Target, a MaoC family dehydratase from Halobacteria (possibly one domain of it): MTGQYYEDLTVGETHDAGPRTVTDEEIIEFAEKYDPQSFHVDREAADASMFGGLAASGWHTASVAMRLLVDGYFEDVEIGGALGVDDLRWRKPVYAGDELSITVTVADKEIWDDDRGRVEFDLEAYNQDDVLVHSRTELVLVFRED
Starting design, a 64-residue minibinder: RVTKGEVMFAMEADEFDEAEIDRIEKALEEIKKQIDENDLDSPADFELFEEGYKMLKKYVDEHR

This is the structural model for those sequences.
């Protein structure tokens, strides 16, 4: 309820969210729309591929991480805009049935304008075995108090 | 046959488990065969497969 303003964020603080299961149905639905490579949409092709099973598009993994970030942290932050993403990496394949969790760290902050500060959030996503599968830096504007 | 999409997707990752490594090892044999037999669609595909082979082979050798 009470949102955190720019001044409330401390460099080094961390927040966790998840887990969320990535289902085979979700993988196919996403990839048919946005990344229809055979090993993301066709179970037989995926089984025959070097991955040995249905794998999520990297963009799907990134989108799940965003959902976890919003639901688990950003909804409590006074978000004032988004500038983009740096250093987005696909670290390890994510397969149907995997469970994703995130850790988000306030990495840097600086005053942006009269009303907002620029905050860098380092996001790391992990699977059920605590293996890093995805990482990026969110470049976000957060309202300043007052 | 290994597709260029498979090679690209695998090259994006920097972590594989034992089962994945086993499958990659088998795929490396097929990648090498496709390169040696000129069984690829374009010079760009040859470059991708050569780089993919190099990267994935290094990973397998370092983890086996």
């Amino acid at each position: 309820m009470t949102g955190q303003y720019y001044e409330d964020l401390t460099v080094g603080e961390t927040h966790d969210a998840g887990p969320r299961t990535v289902t085979d149905e979700e993988i196919i639905e996403f990839a048919e729309k946005y990344d229809p490579q055979s090993f993301h949409v066709d179970r037989e092709a995926a089984d025959a591929s070097m991955f040995g099973g249905l794998a999520a598009s990297g963009w799907h993994t990134a989108s799940v991480a965003m959902r976890l970030l919003v639901d688990g942290y950003f909804e409590d932050v006074e978000i004032g805009g988004a500038l983009g993403v740096d250093d987005l990496r696909w670290r390890k394949p994510v397969y149907a049935g995997d469970e994703l969790s995130i850790t988000v760290t306030v990495a840097d902050k600086e005053i942006w304008d009269d009303d907002r500060g620029r905050v860098e959030f380092d996001l790391e996503a992990y699977n059920q075995d605590d293996v890093l599968v995805h990482s990026r830096t969110e470049l976000v504007l957060v309202f300043r108090e007052d | 046959r290994v597709t260029k999409g498979e090679v690209m997707f695998a090259m994006e990752a920097d972590e594989f488990d034992e089962a994945e490594i086993d499958r990659i090892e088998k795929a490396l044999e097929e990648i090498k065969k496709q390169i040696d037999e000129n069984d690829l669609d374009s010079p760009a595909d040859f470059e991708l497969f050569e780089e993919g082979y190099k990267m994935l082979k290094k990973y397998v050798d370092e983890h086996r």

The site on the target combined a greasy patch with a charged strip. The patch was built from Phe39, His40, Ser49, Met50, Phe51, Gly52 and Ala55. The strip ran through Arg89, Trp90, Arg91, Lys92 and Pro93, with Tyr95 and Val131 close by. The starting design met the patch with helix 1 of the binder, mainly through Glu6, Phe9 and Ala10, and with Arg23 and Ala27 on helix 2. The loop after helix 1, residues 13 to 17, lay along the strip, and Glu20 at the start of helix 2 reached Lys92 and Tyr95.

Every structure and every binding outcome described here was computed, and none was measured at the bench. Each design was compared with the reference, meaning the best design up to that point.

## Trial 1: Glu6→Lys/Phe9→Ile/Glu20→Arg

Scoring Glu6→Lys/Phe9→Ile/Glu20→Arg suggested much poorer predicted binding to the target, so the starting design stayed the reference. In it, binder Glu6 packed against target Phe39, Ser49 and Phe51, and its side chain hydrogen-bonded to the backbone of Met50. Phe9 was buried among Phe39, His40, Phe51, Ala55 and Pro93. Glu20 formed a salt bridge with Lys92 and a hydrogen bond with Tyr95. The model could not place the variant reliably, so its new contacts are unknown. Arginine at position 20 would probably repel Lys92, but the three mutations came together and their shares cannot be separated.

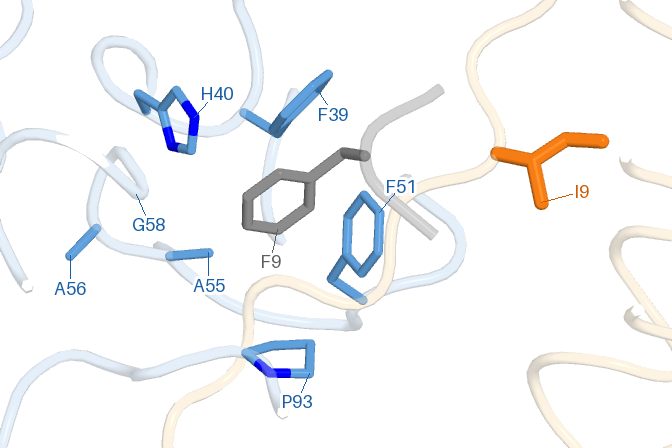
Phe9→Ile, with the old side chain in gray, the new one in orange and target residues including Phe39, His40, Phe51 and Pro93 in blue. Only one of the repeated predictions is pictured each time, with dashes for its possible hydrogen bonds; the text follows the consensus of the predictions, so the two can differ.

## Trial 2: Glu12→Asp

When Glu12→Asp was introduced, the predicted verdict for binding was impairment, and the reference did not change. Glu12, near the end of helix 1, had packed against target Trp90. The variant had no dependable pose, so the fate of that contact is uncertain. Aspartate carries the same charge on a shorter side chain, so lost reach toward Trp90 is a plausible reason.

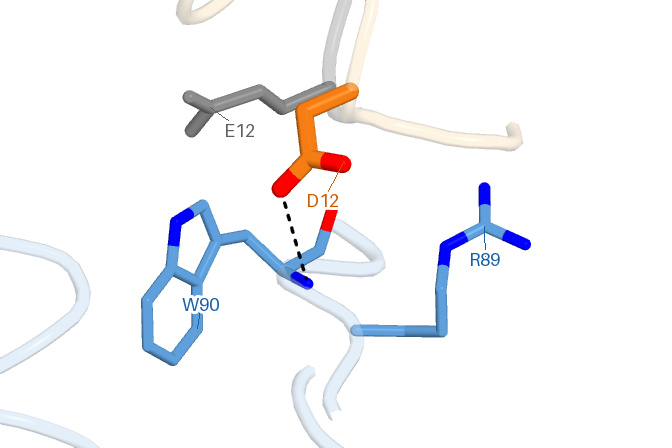
Glu12→Asp beside target Arg89 and Trp90.

## Trial 3: Ala13→Phe

By the model's reckoning, the Ala13→Phe variant was a far stronger binder than the reference, and it became the new reference. Ala13, the first loop residue after helix 1, had touched only Pro93 on the target. Phe13 was modelled against Trp90, Arg91, Lys92 and Pro93, and binder Glu20 also gained packing on Pro93. The likely reason is size: a large aromatic ring covered a stretch of the strip that a methyl group left mostly exposed.

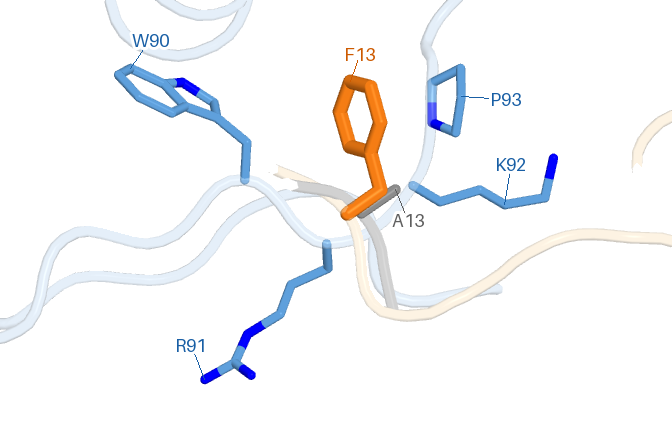
Ala13→Phe against target Trp90, Arg91, Lys92 and Pro93.

## Trial 4: Glu30→Asp

Glu30→Asp was predicted to leave affinity for the target about as it was, and the reference was kept. Residue 30 sits on helix 2 of the binder, and neither the glutamate nor the aspartate made a lasting contact with the target. With the charge also preserved, there was little for the change to disturb.

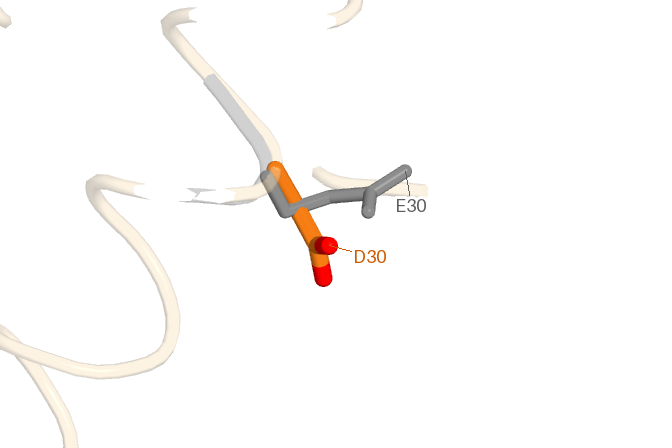
Glu30→Asp, with no target residue close enough to be drawn.

## Trial 5: Asp61→Glu

Scoring Asp61→Glu suggested essentially unchanged predicted binding to the target, and the reference stayed in place. Position 61 is on helix 3, near the end of the binder chain, and had no steady contact with the target before or after. The mutation added a little length and kept the negative charge, in a place where the target was out of reach.

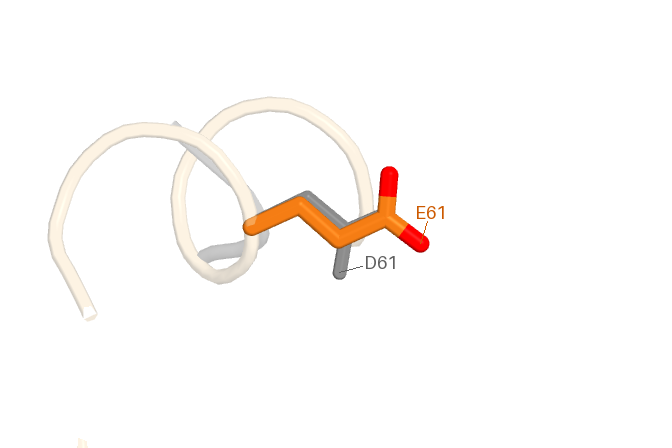
Asp61→Glu, with no target residue close enough to be drawn.

## Trial 6: Glu20→Asp

When Glu20→Asp was introduced, the predicted verdict for binding was impairment, so the reference carried on unchanged. Glu20, at the start of helix 2, had combined a salt bridge to target Lys92 and a hydrogen bond to Tyr95 with packing on Pro93 and Tyr95. Asp20 kept both polar interactions in the model but lost the packing. The shorter side chain probably satisfied the charge without covering the neighboring surface.

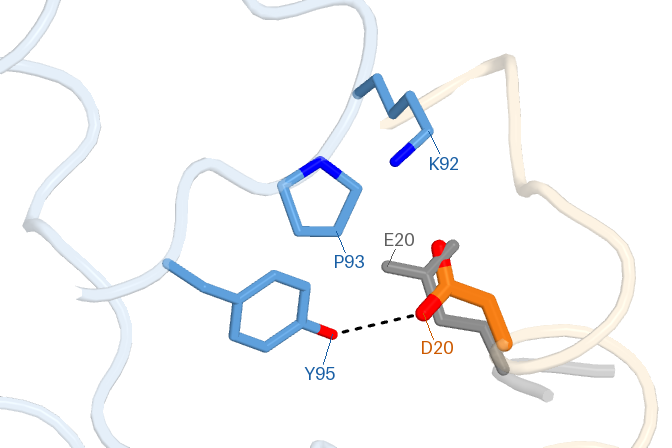
Glu20→Asp near target Lys92, Pro93 and Tyr95.

## Trial 7: Glu6→Gly

By the model's reckoning, the Glu6→Gly variant was a far weaker binder than the reference, which was retained. Glu6, on helix 1, had lain against target Phe39, Ser49 and Phe51 while its side chain hydrogen-bonded to the backbone of Met50. The variant's pose was too uncertain to read. Even so, glycine has no side chain with which to make any of those contacts, and that is the simplest explanation for the predicted loss.

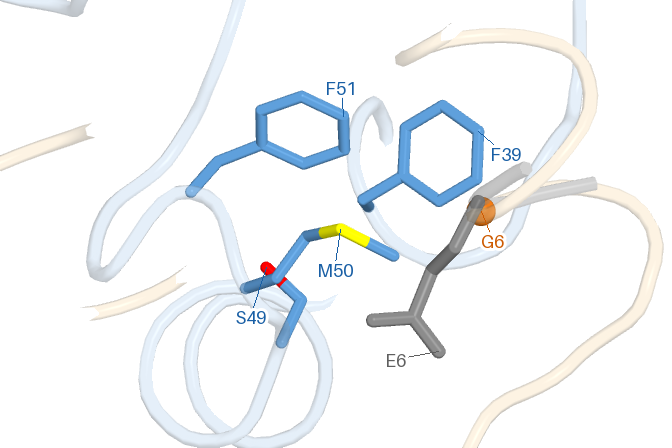
Glu6→Gly at target Phe39, Ser49, Met50 and Phe51.

## Trial 8: Phe16→Asp

Phe16→Asp was predicted to weaken affinity for the target severely, and the reference was not replaced. Phe16, in the binder's loop, had packed on target Pro93. No trustworthy placement emerged for Asp16. A small charged group is a poor partner for the nonpolar face of proline, which may explain part of the result, although one lost contact seems a modest cause for so large a drop.

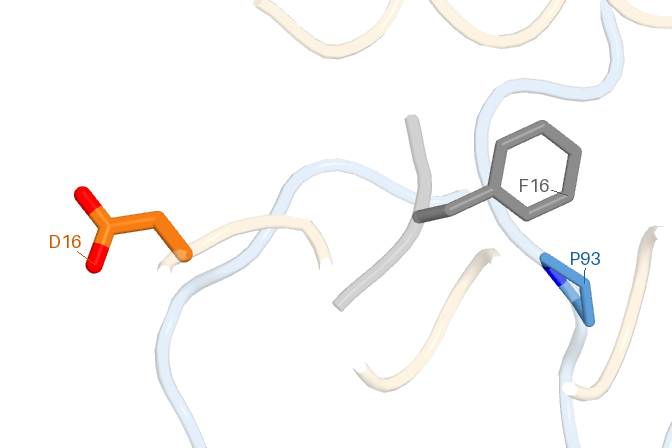
Phe16→Asp near target Pro93.

## Trial 9: Asp14→Trp

Scoring Asp14→Trp suggested poorer predicted binding to the target, and the reference held. Asp14, in the loop, had formed salt bridges with target Arg89 and Arg91, while its backbone hydrogen-bonded with the backbone of Arg91. Trp14 kept the backbone bond and packed on both arginines, but it could not form the salt bridges. Aromatic contact apparently did not make up for the lost negative charge.

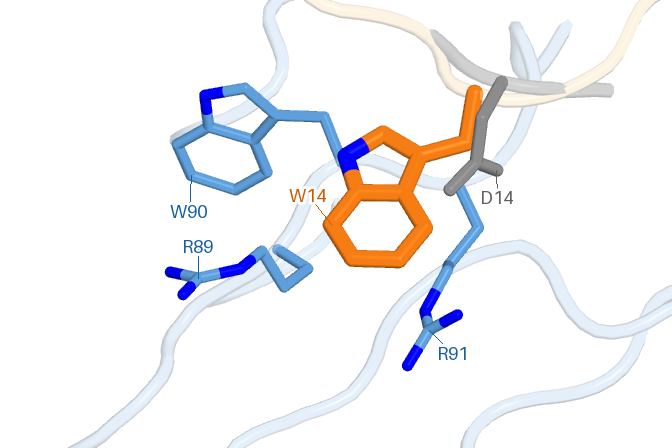
Asp14→Trp beside target Arg89, Trp90 and Arg91.

## Trial 10: Phe13→Asn/Glu15→Arg/Asp17→Ser

When Phe13→Asn/Glu15→Arg/Asp17→Ser was introduced, the predicted verdict for binding was severe impairment, and the reference remained. All three residues lie in the loop. Phe13 had covered target Trp90, Arg91, Lys92 and Pro93; Glu15 had packed on Lys92 and shared a backbone hydrogen bond with Arg91; Asp17 had formed a salt bridge with Lys92. The variant could not be positioned with confidence. Together the mutations removed an aromatic ring and two negative charges from a basic strip, a likely but unseparated set of causes.

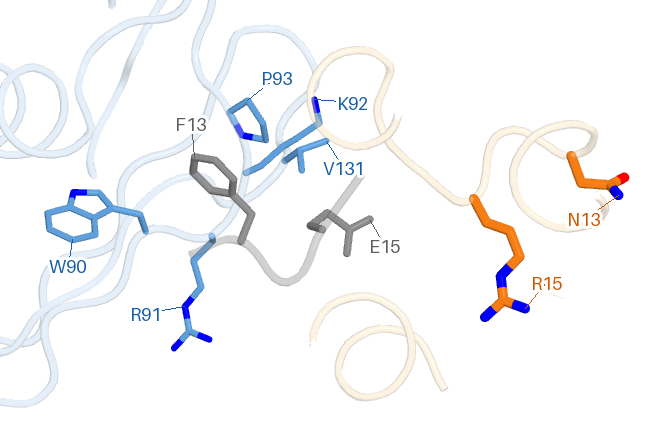
Phe13→Asn and Glu15→Arg near target Trp90, Arg91, Lys92, Pro93 and Val131.

## Trial 11: Ile24→Leu

By the model's reckoning, the Ile24→Leu variant was about as good a binder as the reference, and it was not carried forward. Ile24, on helix 2, had no steady contact with the target. Leu24 grazed Met50, and binder Glu6 picked up packing on the same residue. Isoleucine and leucine are equal in size and similarly greasy, so a near-neutral result is unsurprising.

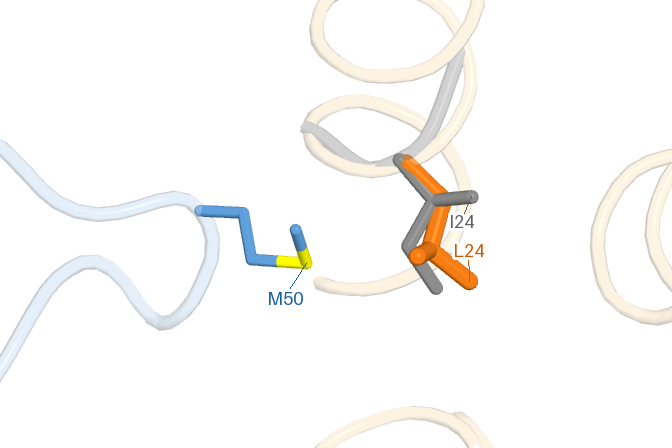
Ile24→Leu near target Met50.

## Trial 12: Glu15→Tyr/Ile24→Leu/Glu47→Ala

Glu15→Tyr/Ile24→Leu/Glu47→Ala was predicted to improve affinity for the target, and this design became the new reference. In the loop, Tyr15 kept the backbone hydrogen bond with target Arg91 and the packing on Lys92, and added contact with Val131. Leu24 again made only a slight contact with Met50, while position 47, on helix 3, touched nothing on the target before or after. Glu6 also packed on Met50, and Asp17 on Lys92. Ile24→Leu had been neutral alone, so the larger aromatic surface of Tyr15 is the likeliest source of the gain. Neither it nor Glu47→Ala was tested separately, however.

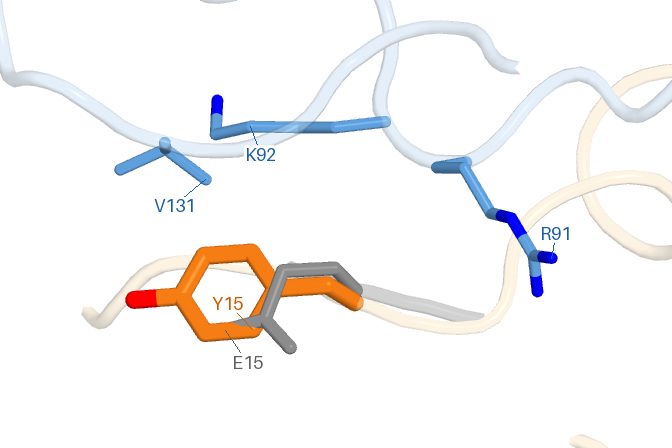
Glu15→Tyr against target Arg91, Lys92 and Val131.

## Trial 13: Glu6→Asp/Phe16→Gly/Asp17→Glu

Scoring Glu6→Asp/Phe16→Gly/Asp17→Glu suggested much poorer predicted binding to the target, so the reference stood. Glu6 had packed on target Phe39, Ser49, Met50 and Phe51 and hydrogen-bonded to the backbone of Met50. Phe16 had packed on Pro93, and Asp17 had both packed on Lys92 and paired with its charge. The new pose was unreliable. Glycine certainly removed the ring at position 16, but the design does not show how much each mutation contributed.

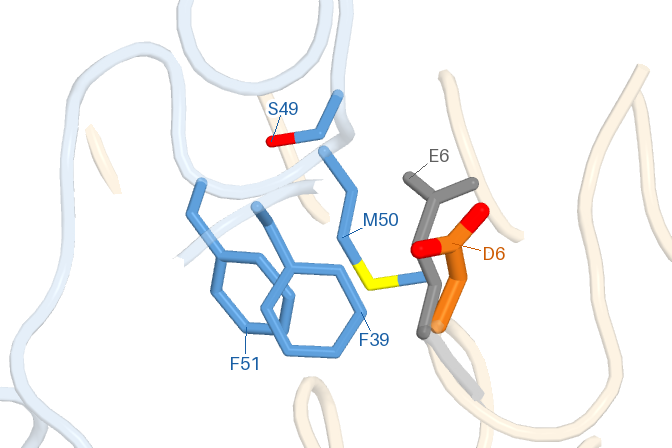
Glu6→Asp at target Phe39, Ser49, Met50 and Phe51.

## Trial 14: Ala10→Lys

When Ala10→Lys was introduced, the predicted verdict for binding was severe impairment, and the reference was left as it was. Ala10, on helix 1, had rested against target Phe51. Lys10 had no credible pose. A long, charged side chain probably did not fit where a small, nonpolar one had met an aromatic ring.

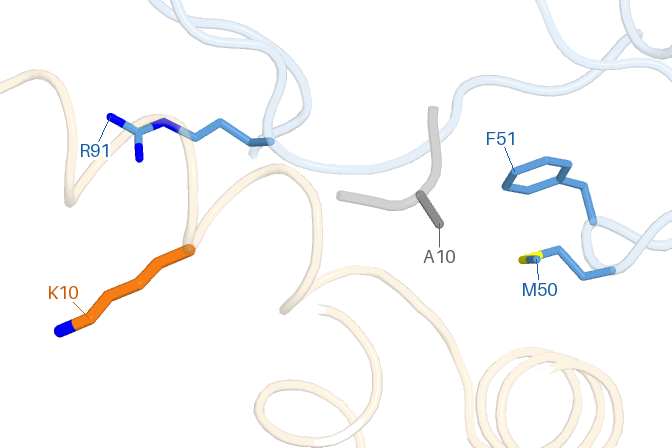
Ala10→Lys near target Met50, Phe51 and Arg91.

## Trial 15: Glu12→Gln

By the model's reckoning, the Glu12→Gln variant was a stronger binder than the reference, and it took over that role. Glu12 and Gln12 both packed on target Trp90, so the listed contacts do not explain the gain. The two side chains are nearly the same size, and the main difference is the lost negative charge, which may have suited contact with the aromatic ring better.

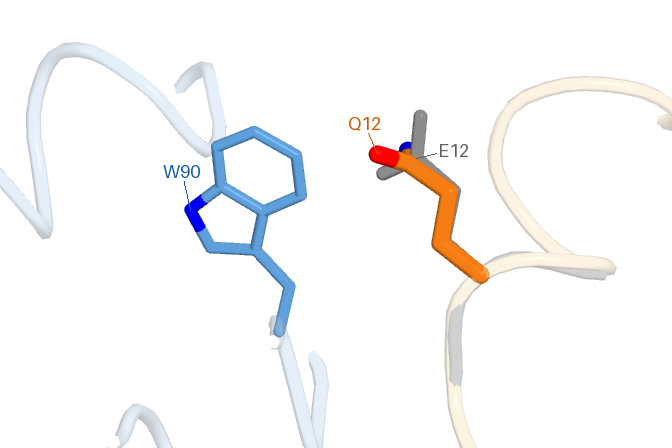
Glu12→Gln beside target Trp90.

## Trial 16: Phe9→Trp/Phe13→Leu/Glu20→Pro

Phe9→Trp/Phe13→Leu/Glu20→Pro was predicted to weaken affinity for the target severely, and the reference was unchanged. Phe9 had packed on target Phe39, His40, Phe51 and Ala55, and Phe13 on Trp90, Arg91, Lys92 and Pro93. Glu20 had held Lys92 and Tyr95 through polar contacts and packed on Pro93 and Tyr95. No confident placement was available for the variant. Proline cannot supply the lost negative charge, but the separate effects of the three mutations remain unknown.

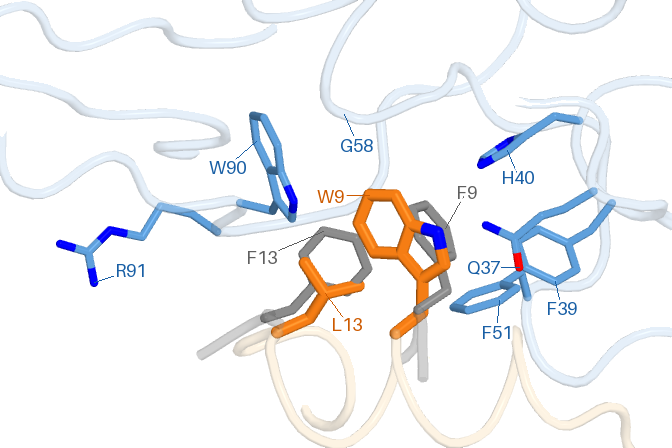
Phe9→Trp and Phe13→Leu near target residues including Phe39, His40, Phe51, Trp90 and Arg91.

## The final design

The best design was the one carrying Ala13→Phe, Glu15→Tyr, Ile24→Leu, Glu47→Ala and Glu12→Gln. It was predicted to bind far better than the starting design.

Final design: RVTKGEVMFAMQFDYFDEAEIDRLEKALEEIKKQIDENDLDSPADFALFEEGYKMLKKYVDEHR

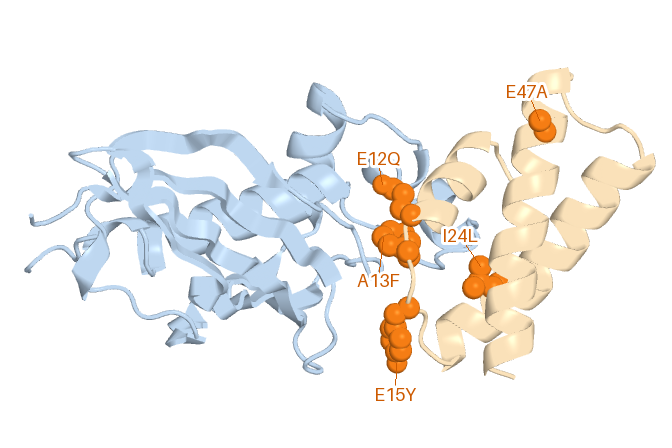
The whole final complex, with the target in pale blue, the binder in pale orange and the side chains that differ from the start as orange spheres.

## What this target wants from a binder

The predictions favor a binder whose helix 1 fills the greasy patch and whose following loop lies along the basic strip.

On helix 1, position 6 favors glutamate: glycine alone was predicted to be far worse, and lysine and aspartate appeared only in combinations that failed. Phe9 is best kept, though isoleucine and tryptophan were tried only alongside other mutations. Position 10 favors a small, nonpolar residue over lysine. Position 12 favors glutamine over glutamate, and glutamate over the shorter aspartate.

In the loop, position 13 favors phenylalanine, with clear support over alanine. Asp14 should keep its negative charge for Arg89 and Arg91. Tyrosine looks promising at 15, with the doubt that it was never isolated. Phe16 should stay aromatic rather than become aspartate. Asp17 suits Lys92, but its replacements were never tested alone.

On helix 2, Glu20 needs both charge and length. Arg23 and Ala27 touch the patch around Met50 but were never varied. Positions 30 and 61 lie away from the target, and conservative changes there did little.

The main things to avoid are positive charge facing Arg89, Arg91 and Lys92, and shortened or charged side chains where the binder meets aromatic or nonpolar surface.